# A two-helix minibinder against ribosomal protein uL10

The binder covers a stretch of helices, strand edges and loops on large ribosomal subunit protein uL10 from Alphaproteobacteria, a surface that mixes hydrophobic and charged side chains. It is 65 residues long and lies mainly along its second helix.

Target sequence: MGLSVNQQDKREQVAGLHNSFSENEIAIVLHYPGLTVSEFSALRNEVRGANAKIEVVKNTLARLAIEGTIFECLKDILTGPTAIAYSTEPGFAKKIVEFSKKNDKLKVIGGALNGQLMDEKAVRVLATLPSLDELRAKIVGVISAPARSIASAIHGVPSAVARVISAYATENKG

Starting binder: QEEREERKKRQIEILKQNINRVKQLIQEMQRAEKRDSSKEARRMLRRAELTYILLQVQLKLVEEQ

Predicted starting complex, target first:
């Protein structure tokens, strides 16, 4: 099967992937040389369980799909045999990193988080952090803390920034 | 390597300041989103939360240098 798909099918793939990327904030780029179909299915299931999706896509199509999204920073790391995992939540990073520790055929290349490029080390650190739900619980707990904790936090901040923070904290509307 | 140590120290200070600023912003956005939960408000809140996480990643990377 040489050239089985025309320009219209490629355009549909790019459009679909672009829409998916536009709905998400985090992506991780992977290489998977020699991963069996069974192993890749296991990875896909782990990633799905963490509210993420994983796609195998040609780099030329992926580069087109990220245009106009916060994943544009990935352009230069879309090289070699890539799969892209993406989500609105960071929890899938832990699943991927744990999988890569058990199976050295899966390589974490890098990723993007809220428009910022992450290298492999950054992704591995991301995988060690608490989930968004755990983070929200910790932040809510801090909000419950006495007001003097907040005052202490803004004490060393420049006047302009402190004024914005204070105005935001005391106003109920923008 | 004295330059590297001074640069690292400044990076850590700036990161901690920004982490604290974003944490306070998240707290405000959580209150606002509770009052007026729109798709845009939820997405902005999520982006702020992810910015906080990114700063934590960066801090950990700098500290491990």
């Amino acid at each position: 099967m040489g050239l089985s798909v025309n320009q219209q099918d490629k355009r549909e793939q790019v459009a679909g992937l672009h829409n998916s990327f536009s709905e998400n904030e985090i992506a991780i780029v992977l290489h998977y040389p020699g991963l069996t179909v069974s192993e890749f299915s296991a990875l896909r299931n782990e990633v799905r369980g963490a509210n993420a999706k994983i796609e195998v896509v040609k780099n030329t199509l992926a580069r087109l799909a990220i245009e106009g999204t916060i994943f544009e920073c990935l352009k230069d790391i879309l090289t070699g045999p890539t799969a892209i995992a993406y989500s609105t939540e960071p929890g899938f990073a832990k699943k991927i990193v744990e999988f890569s520790k058990k199976n050295d055929k899966l390589k974490v290349i890098g990723g993007a988080l809220n428009g910022q490029l992450m290298d492999e080390k950054a992704v591995r650190v991301l995988a060690t952090l608490p989930s968004l739900d755990e983070l929200r619980a910790k932040i809510v707990g801090v909000i419950s803390a006495p007001a003097r904790s907040i005052a202490s936090a803004i004490h060393g901040v420049p006047s302009a920034v402190a004024r914005v923070i204070s105005a935001y904290a005391t106003e109920n509307k923008g | 390597q004295e330059e590297r140590e001074e640069r690292k120290k400044r990076q850590i200070e700036i990161l901690k300041q920004n982490i604290n600023r974003v944490k306070q912003l998240i707290q405000e956005m959580q209150r606002a989103e509770k009052r007026d939960s729109s798709k845009e408000a939820r997405r902005m809140l999520r982006r702020a939360e992810l910015t906080y996480i990114l700063l934590q990643v960066q801090l950990k990377l700098v500290e491990e240098q």

All structures and outcomes here come from computational prediction, and none has been measured. Each round edits the current lead, at first the starting binder, and is compared with it. Edited residues always belong to the binder.

## The strand edge and adjoining loop

Can you tell me what leucine 54 to phenylalanine does to affinity for the target?

It raises predicted affinity. In the second helix, Leu54 rests against the target's Gln116, while Phe54 also reaches Leu113. Covering that hydrophobic strand residue probably explains the gain, even as binder Glu28 loses touch with target Tyr168. This design becomes the current lead.

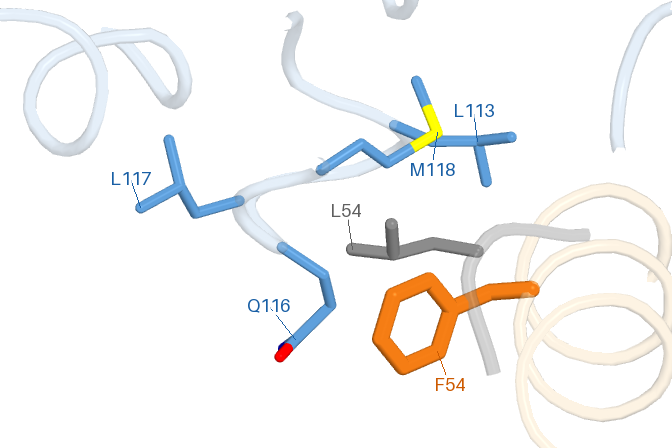
Leucine 54 to phenylalanine beside target Leu113 and Gln116, with the old side chain gray, the new one orange and target residues blue. Only one of the repeated predictions is pictured each time, with dashes for its possible hydrogen bonds; the discussion ignores those that don't recur across predictions.

Do arginine 7 to methionine, lysine 23 to isoleucine and phenylalanine 54 to tryptophan impair binding?

No, predicted binding is left intact, and the current lead stays. Trp54 meets the same target residues, Leu113 and Gln116, so its larger ring finds no new partner. In the first helix, position 23 trades target Ile139 for Val142, and position 7 has no lasting contact either way.

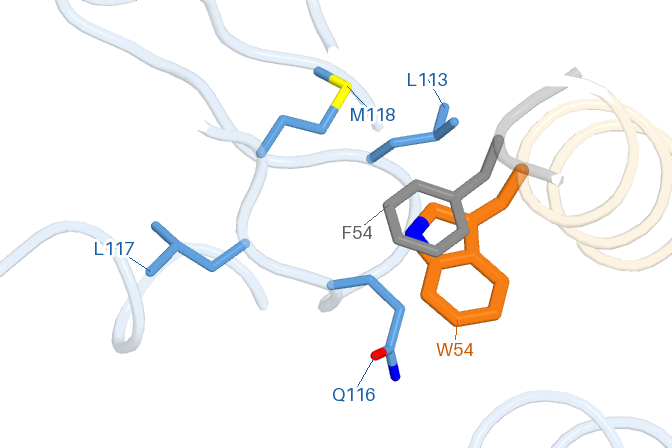
Phenylalanine 54 to tryptophan, with target Leu113 and Gln116.

Do leucine 25 to valine, glutamate 28 to lysine and phenylalanine 54 to tyrosine improve binding?

No, the set is roughly neutral in the model and is not kept. Tyr54 preserves the packing against target Leu113 and Gln116. Val25 and Lys28 both reach target Tyr168, which their predecessors miss, without evident benefit.

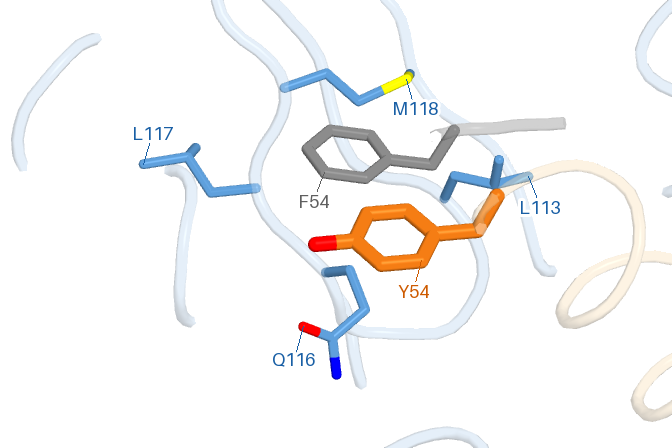
Phenylalanine 54 to tyrosine, with target Leu113 and Gln116.

Is the arginine 47 to tyrosine variant worth pursuing for binding?

No, it is predicted to bind worse. Arg47, in the second helix, forms a salt bridge with the target's Glu25. Tyrosine keeps the backbone hydrogen bond to target Asn114 and adds packing against Pro158 and Val161, but cannot pair charges. The binder shifts, and its Arg43 also lets go of target Glu25 and Ser22. Losing this polar anchor probably outweighs the new packing.

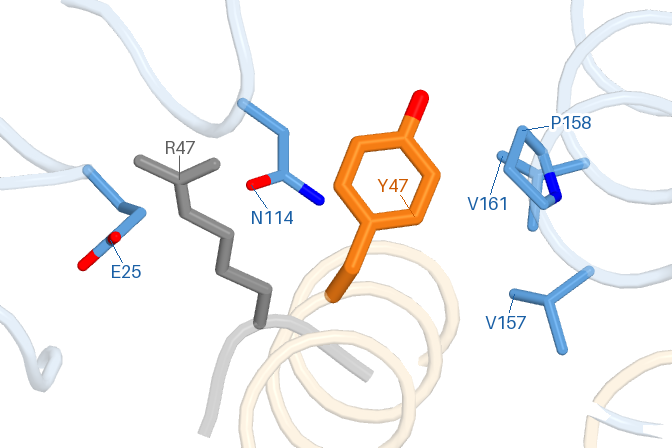
Arginine 47 to tyrosine, with target Glu25, Asn114, Pro158 and Val161.

## Along the target's helices

Does glutamate 49 to leucine favour binding or disfavour it?

Neither, the prediction suggests, so the current lead stands. Glu49 lies against target Leu132 and forms a salt bridge with Arg136. Leucine only packs against Arg136, while binder Tyr52 picks up target Ile139. The salt bridge seems dispensable, perhaps because hydrophobic packing makes up for it.

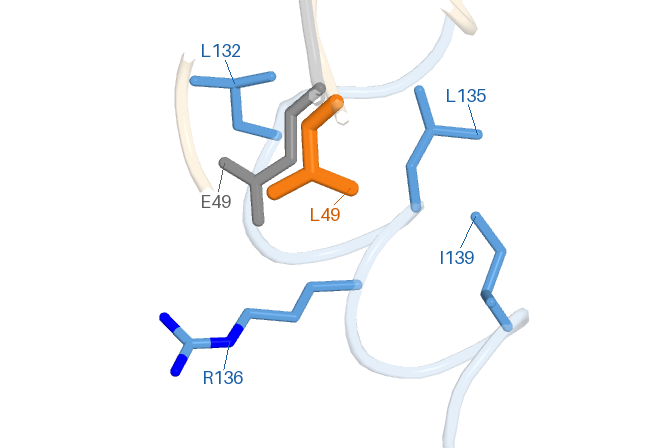
Glutamate 49 to leucine, with target Leu132, Leu135, Arg136 and Ile139.

What's the binding outcome of glutamine 56 to methionine?

No meaningful shift is predicted. Gln56 only grazes the target's Leu129, and methionine settles against it more fully. The pairing suits a hydrophobic loop residue but seems too minor to matter, and the edit is dropped.

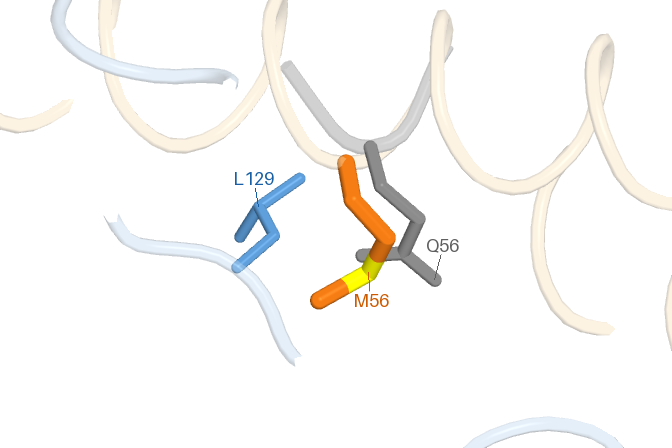
Glutamine 56 to methionine, with target Leu129.

What do glutamine 27 to glutamate, glutamate 28 to aspartate and glutamate 49 to aspartate do to affinity?

Together they lower predicted affinity. Asp49 retains target Leu132 and the salt bridge to Arg136, but the binder repositions. Residue 27 moves from target Ile139 to Val140, and Asp28 just brushes Tyr168. A new charge beside hydrophobic residues may be costly, as may aspartate's poor fit in helices, but the edits cannot be separated.

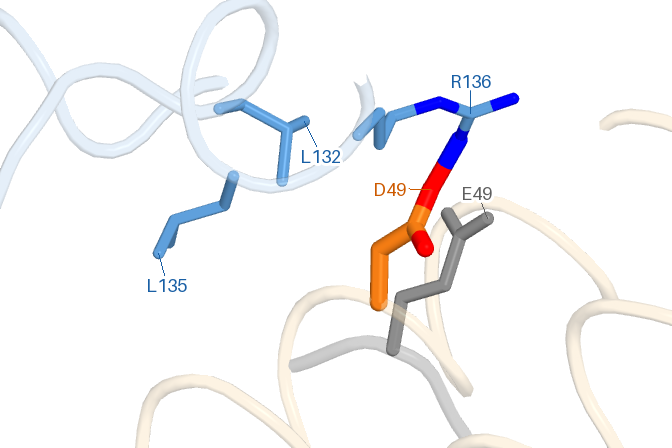
Glutamate 49 to aspartate, with target Leu132, Leu135 and Arg136.

Does isoleucine 14 to leucine impair binding of this binder to the target?

No, computed binding is about the same. Neither side chain at this first-helix position keeps contact with the target, so there is little to gain or lose. The current lead remains.

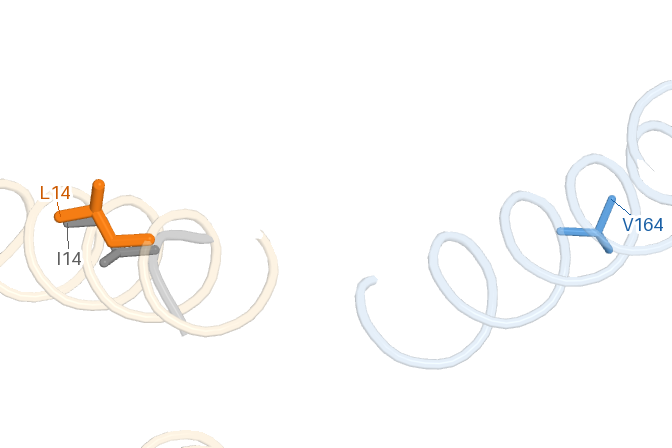
Isoleucine 14 to leucine, with target Val164.

Does leucine 61 to methionine improve binding to the target?

No, it's predicted to be roughly neutral, and Leu61 stays. Near the end of the second helix, both side chains cover target Lys121, Ala122 and Val125. This patch appears to accept either nonpolar residue.

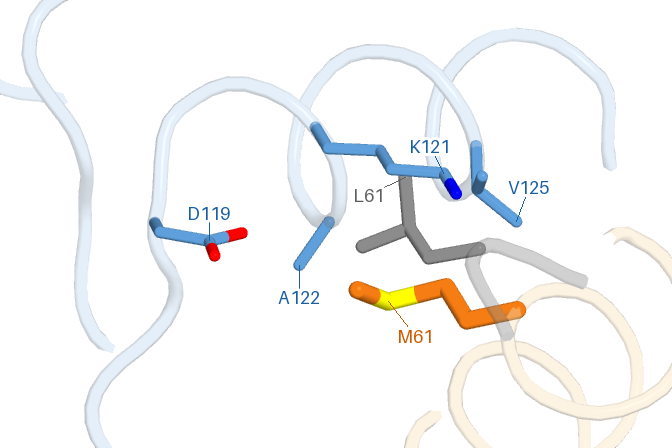
Leucine 61 to methionine, with target Lys121, Ala122 and Val125.

## The central contacts and their neighbours

Is the variant with asparagine 18 to glutamate, leucine 50 to tyrosine and lysine 60 to arginine worth pursuing?

No, it is predicted to bind far worse. Leu50 sits among target Glu25, Ile26, Pro90 and Leu113. Tyrosine loses Ile26, reaches Leu132 and hydrogen-bonds to the backbone of Thr88. Arg60 keeps lysine's contacts with target Val125 and Thr128, and position 18 stays clear of the target. A poor fit for the bulky, polar ring is plausible, though not isolated.

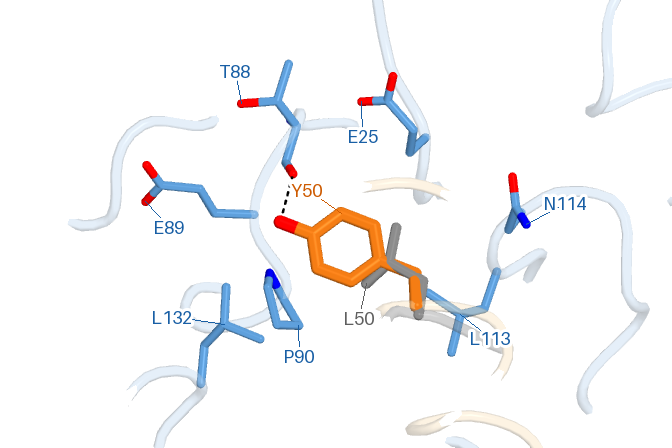
Leucine 50 to tyrosine, with target Glu25, Thr88, Pro90, Leu113 and Leu132.

Do asparagine 18 to valine, arginine 21 to leucine and arginine 46 to serine favour binding or disfavour it?

They strongly disfavour it in the model. Val18 gains target Ile165, Leu21 loses arginine's faint contact with Val157, and the binder changes position. Arg46 leans on target Thr88, which little serine scarcely reaches. Removing its positive charge from beside target Arg136 might be expected to help, so the long side chain may matter more, though any of the edits could contribute.

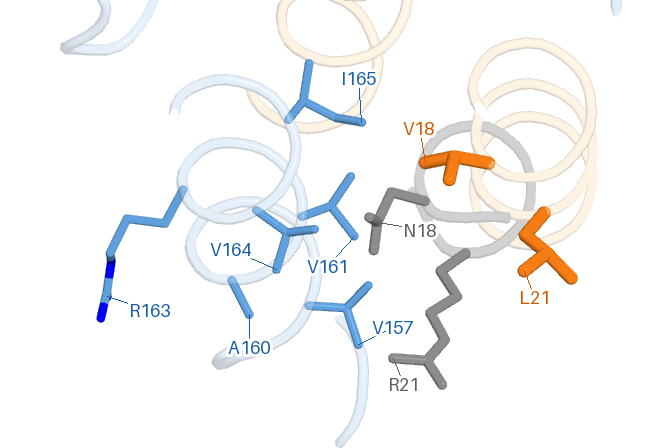
Asparagine 18 to valine and arginine 21 to leucine, with target Val157, Val161, Val164 and Ile165.

What's the binding outcome of arginine 7 to tyrosine, isoleucine 53 to tryptophan and glutamate 64 to methionine?

A large predicted reduction. Position 7 remains away from the target, and position 64 makes only glancing contact. Ile53 rests on target Leu135, whereas tryptophan also spreads across Pro90, Leu126 and the stretch from Leu129 to Leu132. The extra contact may really be crowding, although tryptophan is not tested alone.

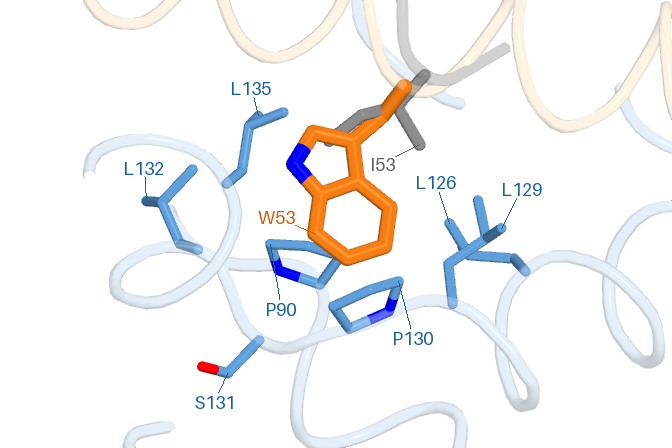
Isoleucine 53 to tryptophan, with target Pro90, Leu126, Leu129, Leu132 and Leu135.

What do glutamine 27 to leucine, methionine 29 to lysine and valine 57 to isoleucine do to affinity?

They leave predicted affinity about unchanged, despite a shift in the binder's placement. Like valine, Ile57 fits against target Ala122, Val125 and Leu126, a hydrophobic patch that seems to have room for it. Leu27 exchanges target Ile139 for Ile143, and position 29 stays free. None is carried forward.

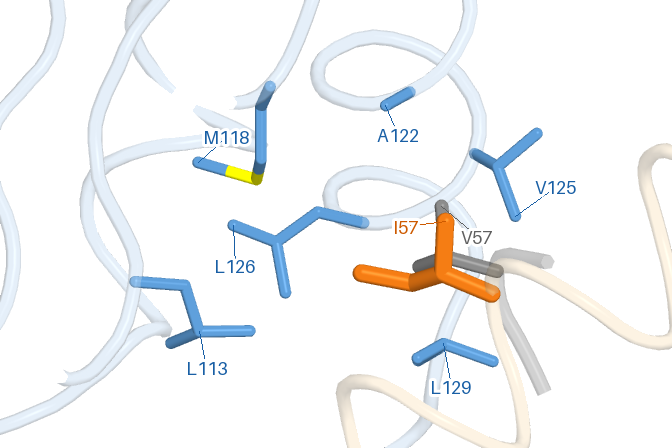
Valine 57 to isoleucine, with target Ala122, Val125 and Leu126.

Do arginine 46 to methionine, valine 57 to glutamate and lysine 60 to arginine impair binding?

Yes, predicted binding is severely impaired. The model cannot place the binder reliably, so the new contacts are unknown. Glutamate would bring a charge into the target's Ala122, Val125 and Leu126 patch, a likely penalty. Yet replacing Arg46 and introducing Arg60 have each featured in another steep decline, so the blame is uncertain.

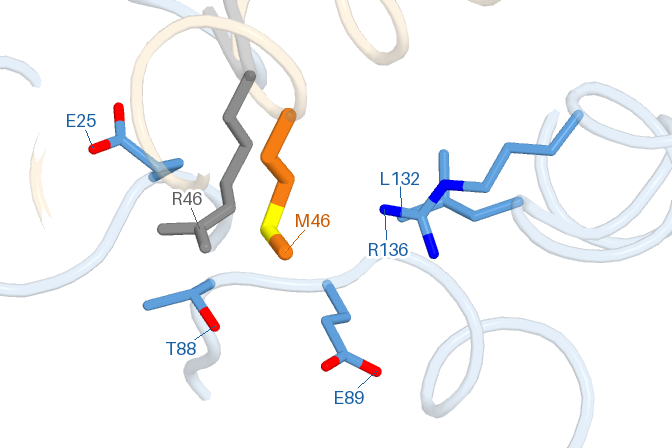
Arginine 46 to methionine, with target Glu25, Thr88, Leu132 and Arg136.

## Around the target's Arg136 and strand edge

Does glutamine 30 to methionine improve binding to the target?

No, the computed effect is roughly neutral, and the current lead holds. Gln30, in the first helix, skims target Ile139 and Val140. Methionine lies against Arg136 and Val140, but nonpolar contact here appears to add little.

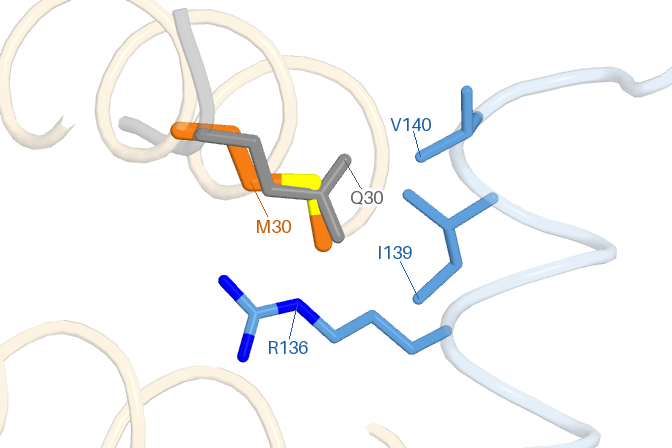
Glutamine 30 to methionine, with target Arg136, Ile139 and Val140.

Is the variant with valine 22 to alanine, glutamate 28 to isoleucine and phenylalanine 54 to tyrosine worth pursuing?

Not for binding, which is predicted to be unchanged. Ala22 gives up a slight contact with target Val161, Ile28 gains Ile150 and Tyr168, and Tyr54 again covers Leu113 and Gln116. Added packing from position 28 once more brings no net gain.

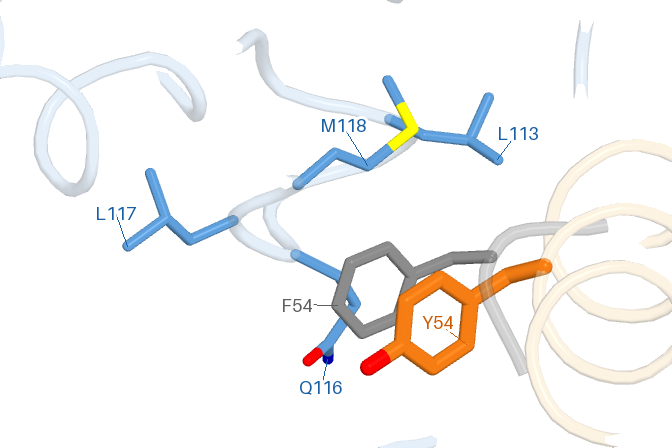
Phenylalanine 54 to tyrosine, with target Leu113 and Gln116.

Do arginine 7 to glutamine, glutamate 28 to aspartate and leucine 50 to valine favour binding or disfavour it?

They are predicted to disfavour it. Gln7 stays off the target, and Asp28 only grazes its Pro146. Val50 keeps target Glu25, Ile26 and Leu113 but trades Pro90 for Asn114, while binder Arg47 loses its backbone hydrogen bond to Asn114. Valine may fill the site less well than leucine, though Asp28 has now appeared in two weaker designs.

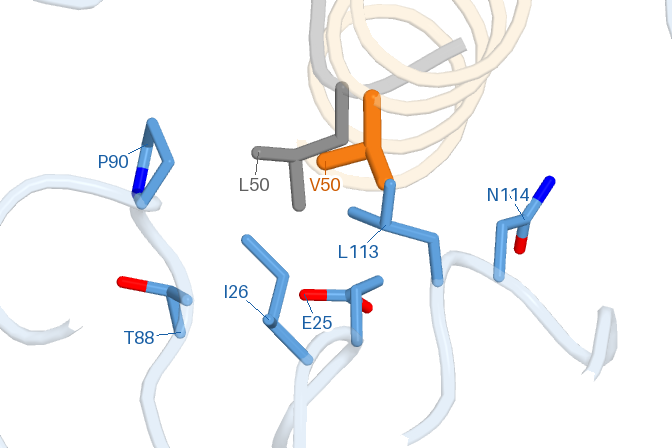
Leucine 50 to valine, with target Glu25, Ile26, Pro90, Leu113 and Asn114.

What's the binding outcome of glutamine 30 to aspartate, glutamate 49 to leucine and threonine 51 to asparagine?

A predicted improvement, and this design becomes the current lead. Leu49 gives up its predecessor's salt bridge to target Arg136 but still packs against it, joined by binder Leu45. Asp30 and binder Glu33 now form salt bridges with that arginine from the first helix. Asn51 loses threonine's hydrogen bond to target Asn114 and its packing on Val161, and binder Lys60 loses its bond to target Thr128.

The new arrangement around Arg136 plausibly drives the gain. Leu49 alone is neutral, but the share of each edit in this combination is unknown.

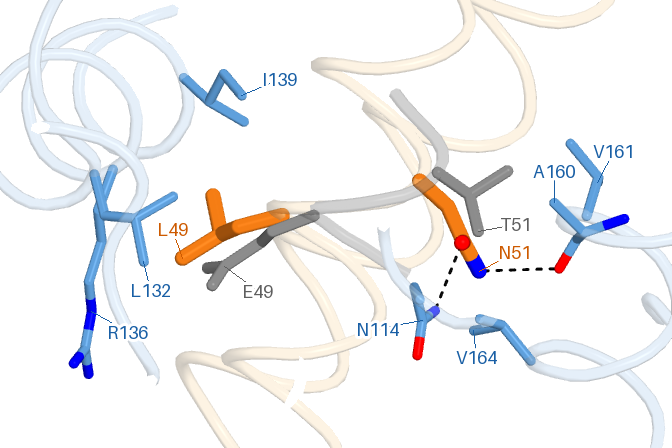
Glutamate 49 to leucine and threonine 51 to asparagine, with target Asn114, Leu132, Arg136 and Val161.

What do glutamine 24 to serine, glutamine 27 to asparagine and phenylalanine 54 to isoleucine do to affinity?

They leave predicted affinity much as it is, so they are not kept. Position 24 stays clear of the target, the shorter Asn27 loses a hydrogen bond to the backbone of target Ile139, and the binder shifts. Ile54 still meets target Leu113 and Gln116, suggesting that reaching Leu113 matters more than having a ring.

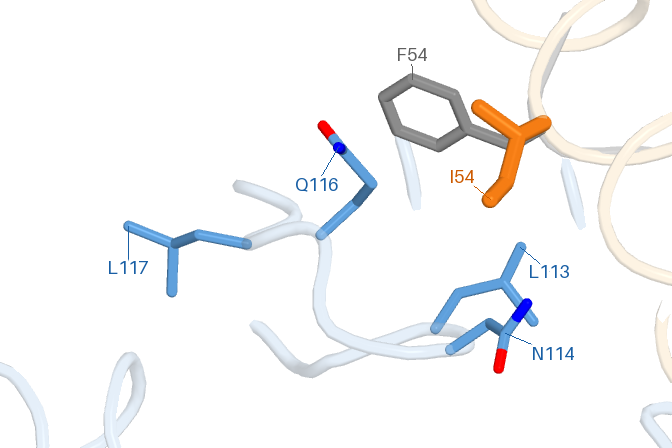
Phenylalanine 54 to isoleucine, with target Leu113 and Gln116.

## The whole interface

The best design carries leucine 54 to phenylalanine, glutamine 30 to aspartate, glutamate 49 to leucine and threonine 51 to asparagine. It is predicted to bind far better than the starting binder, with a confidently modelled interface.

Final binder: QEEREERKKRQIEILKQNINRVKQLIQEMDRAEKRDSSKEARRMLRRALLNYIFLQVQLKLVEEQ

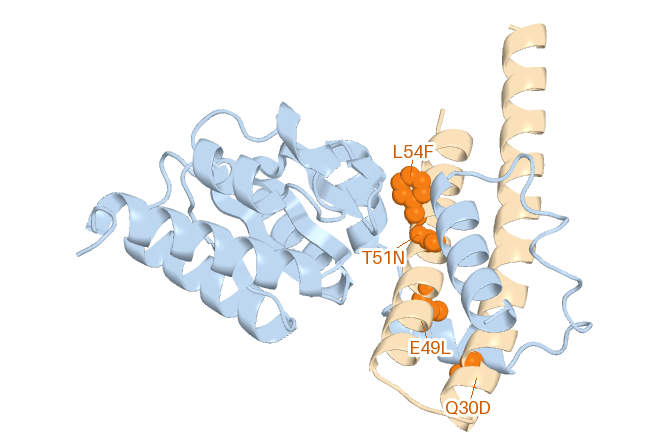
The final complex, with the target pale blue, the binder pale orange and side chains that differ from the start as orange spheres.

The predictions favour a hydrophobic stripe along the binder's second helix. That means leucine at 50, isoleucine at 53 against target Leu135, and a nonpolar side chain at 54 that reaches target Leu113. Valine or isoleucine at 57 and leucine or methionine at 61 cover the patch around target Val125. On the first helix, Lys23, Ile26 and Gln27 lie against target Ile139.

Beside these, the models favour complementary charges. Binder Arg43, Arg46 and Arg47 pair with target Glu25, while binder Asp30 and Glu33 pair with target Arg136, with Leu45 and Leu49 packed alongside.

The clearest thing to avoid is losing the charge of Arg47, whose replacement by tyrosine alone lowers predicted binding. Combined edits also argue, less conclusively, against tyrosine or valine at 50, tryptophan at 53, glutamate at 57, aspartate at 28, arginine at 60 and replacing Arg46. Extra hydrophobic contact at the margins, as at 30 or 56, earns little in these predictions.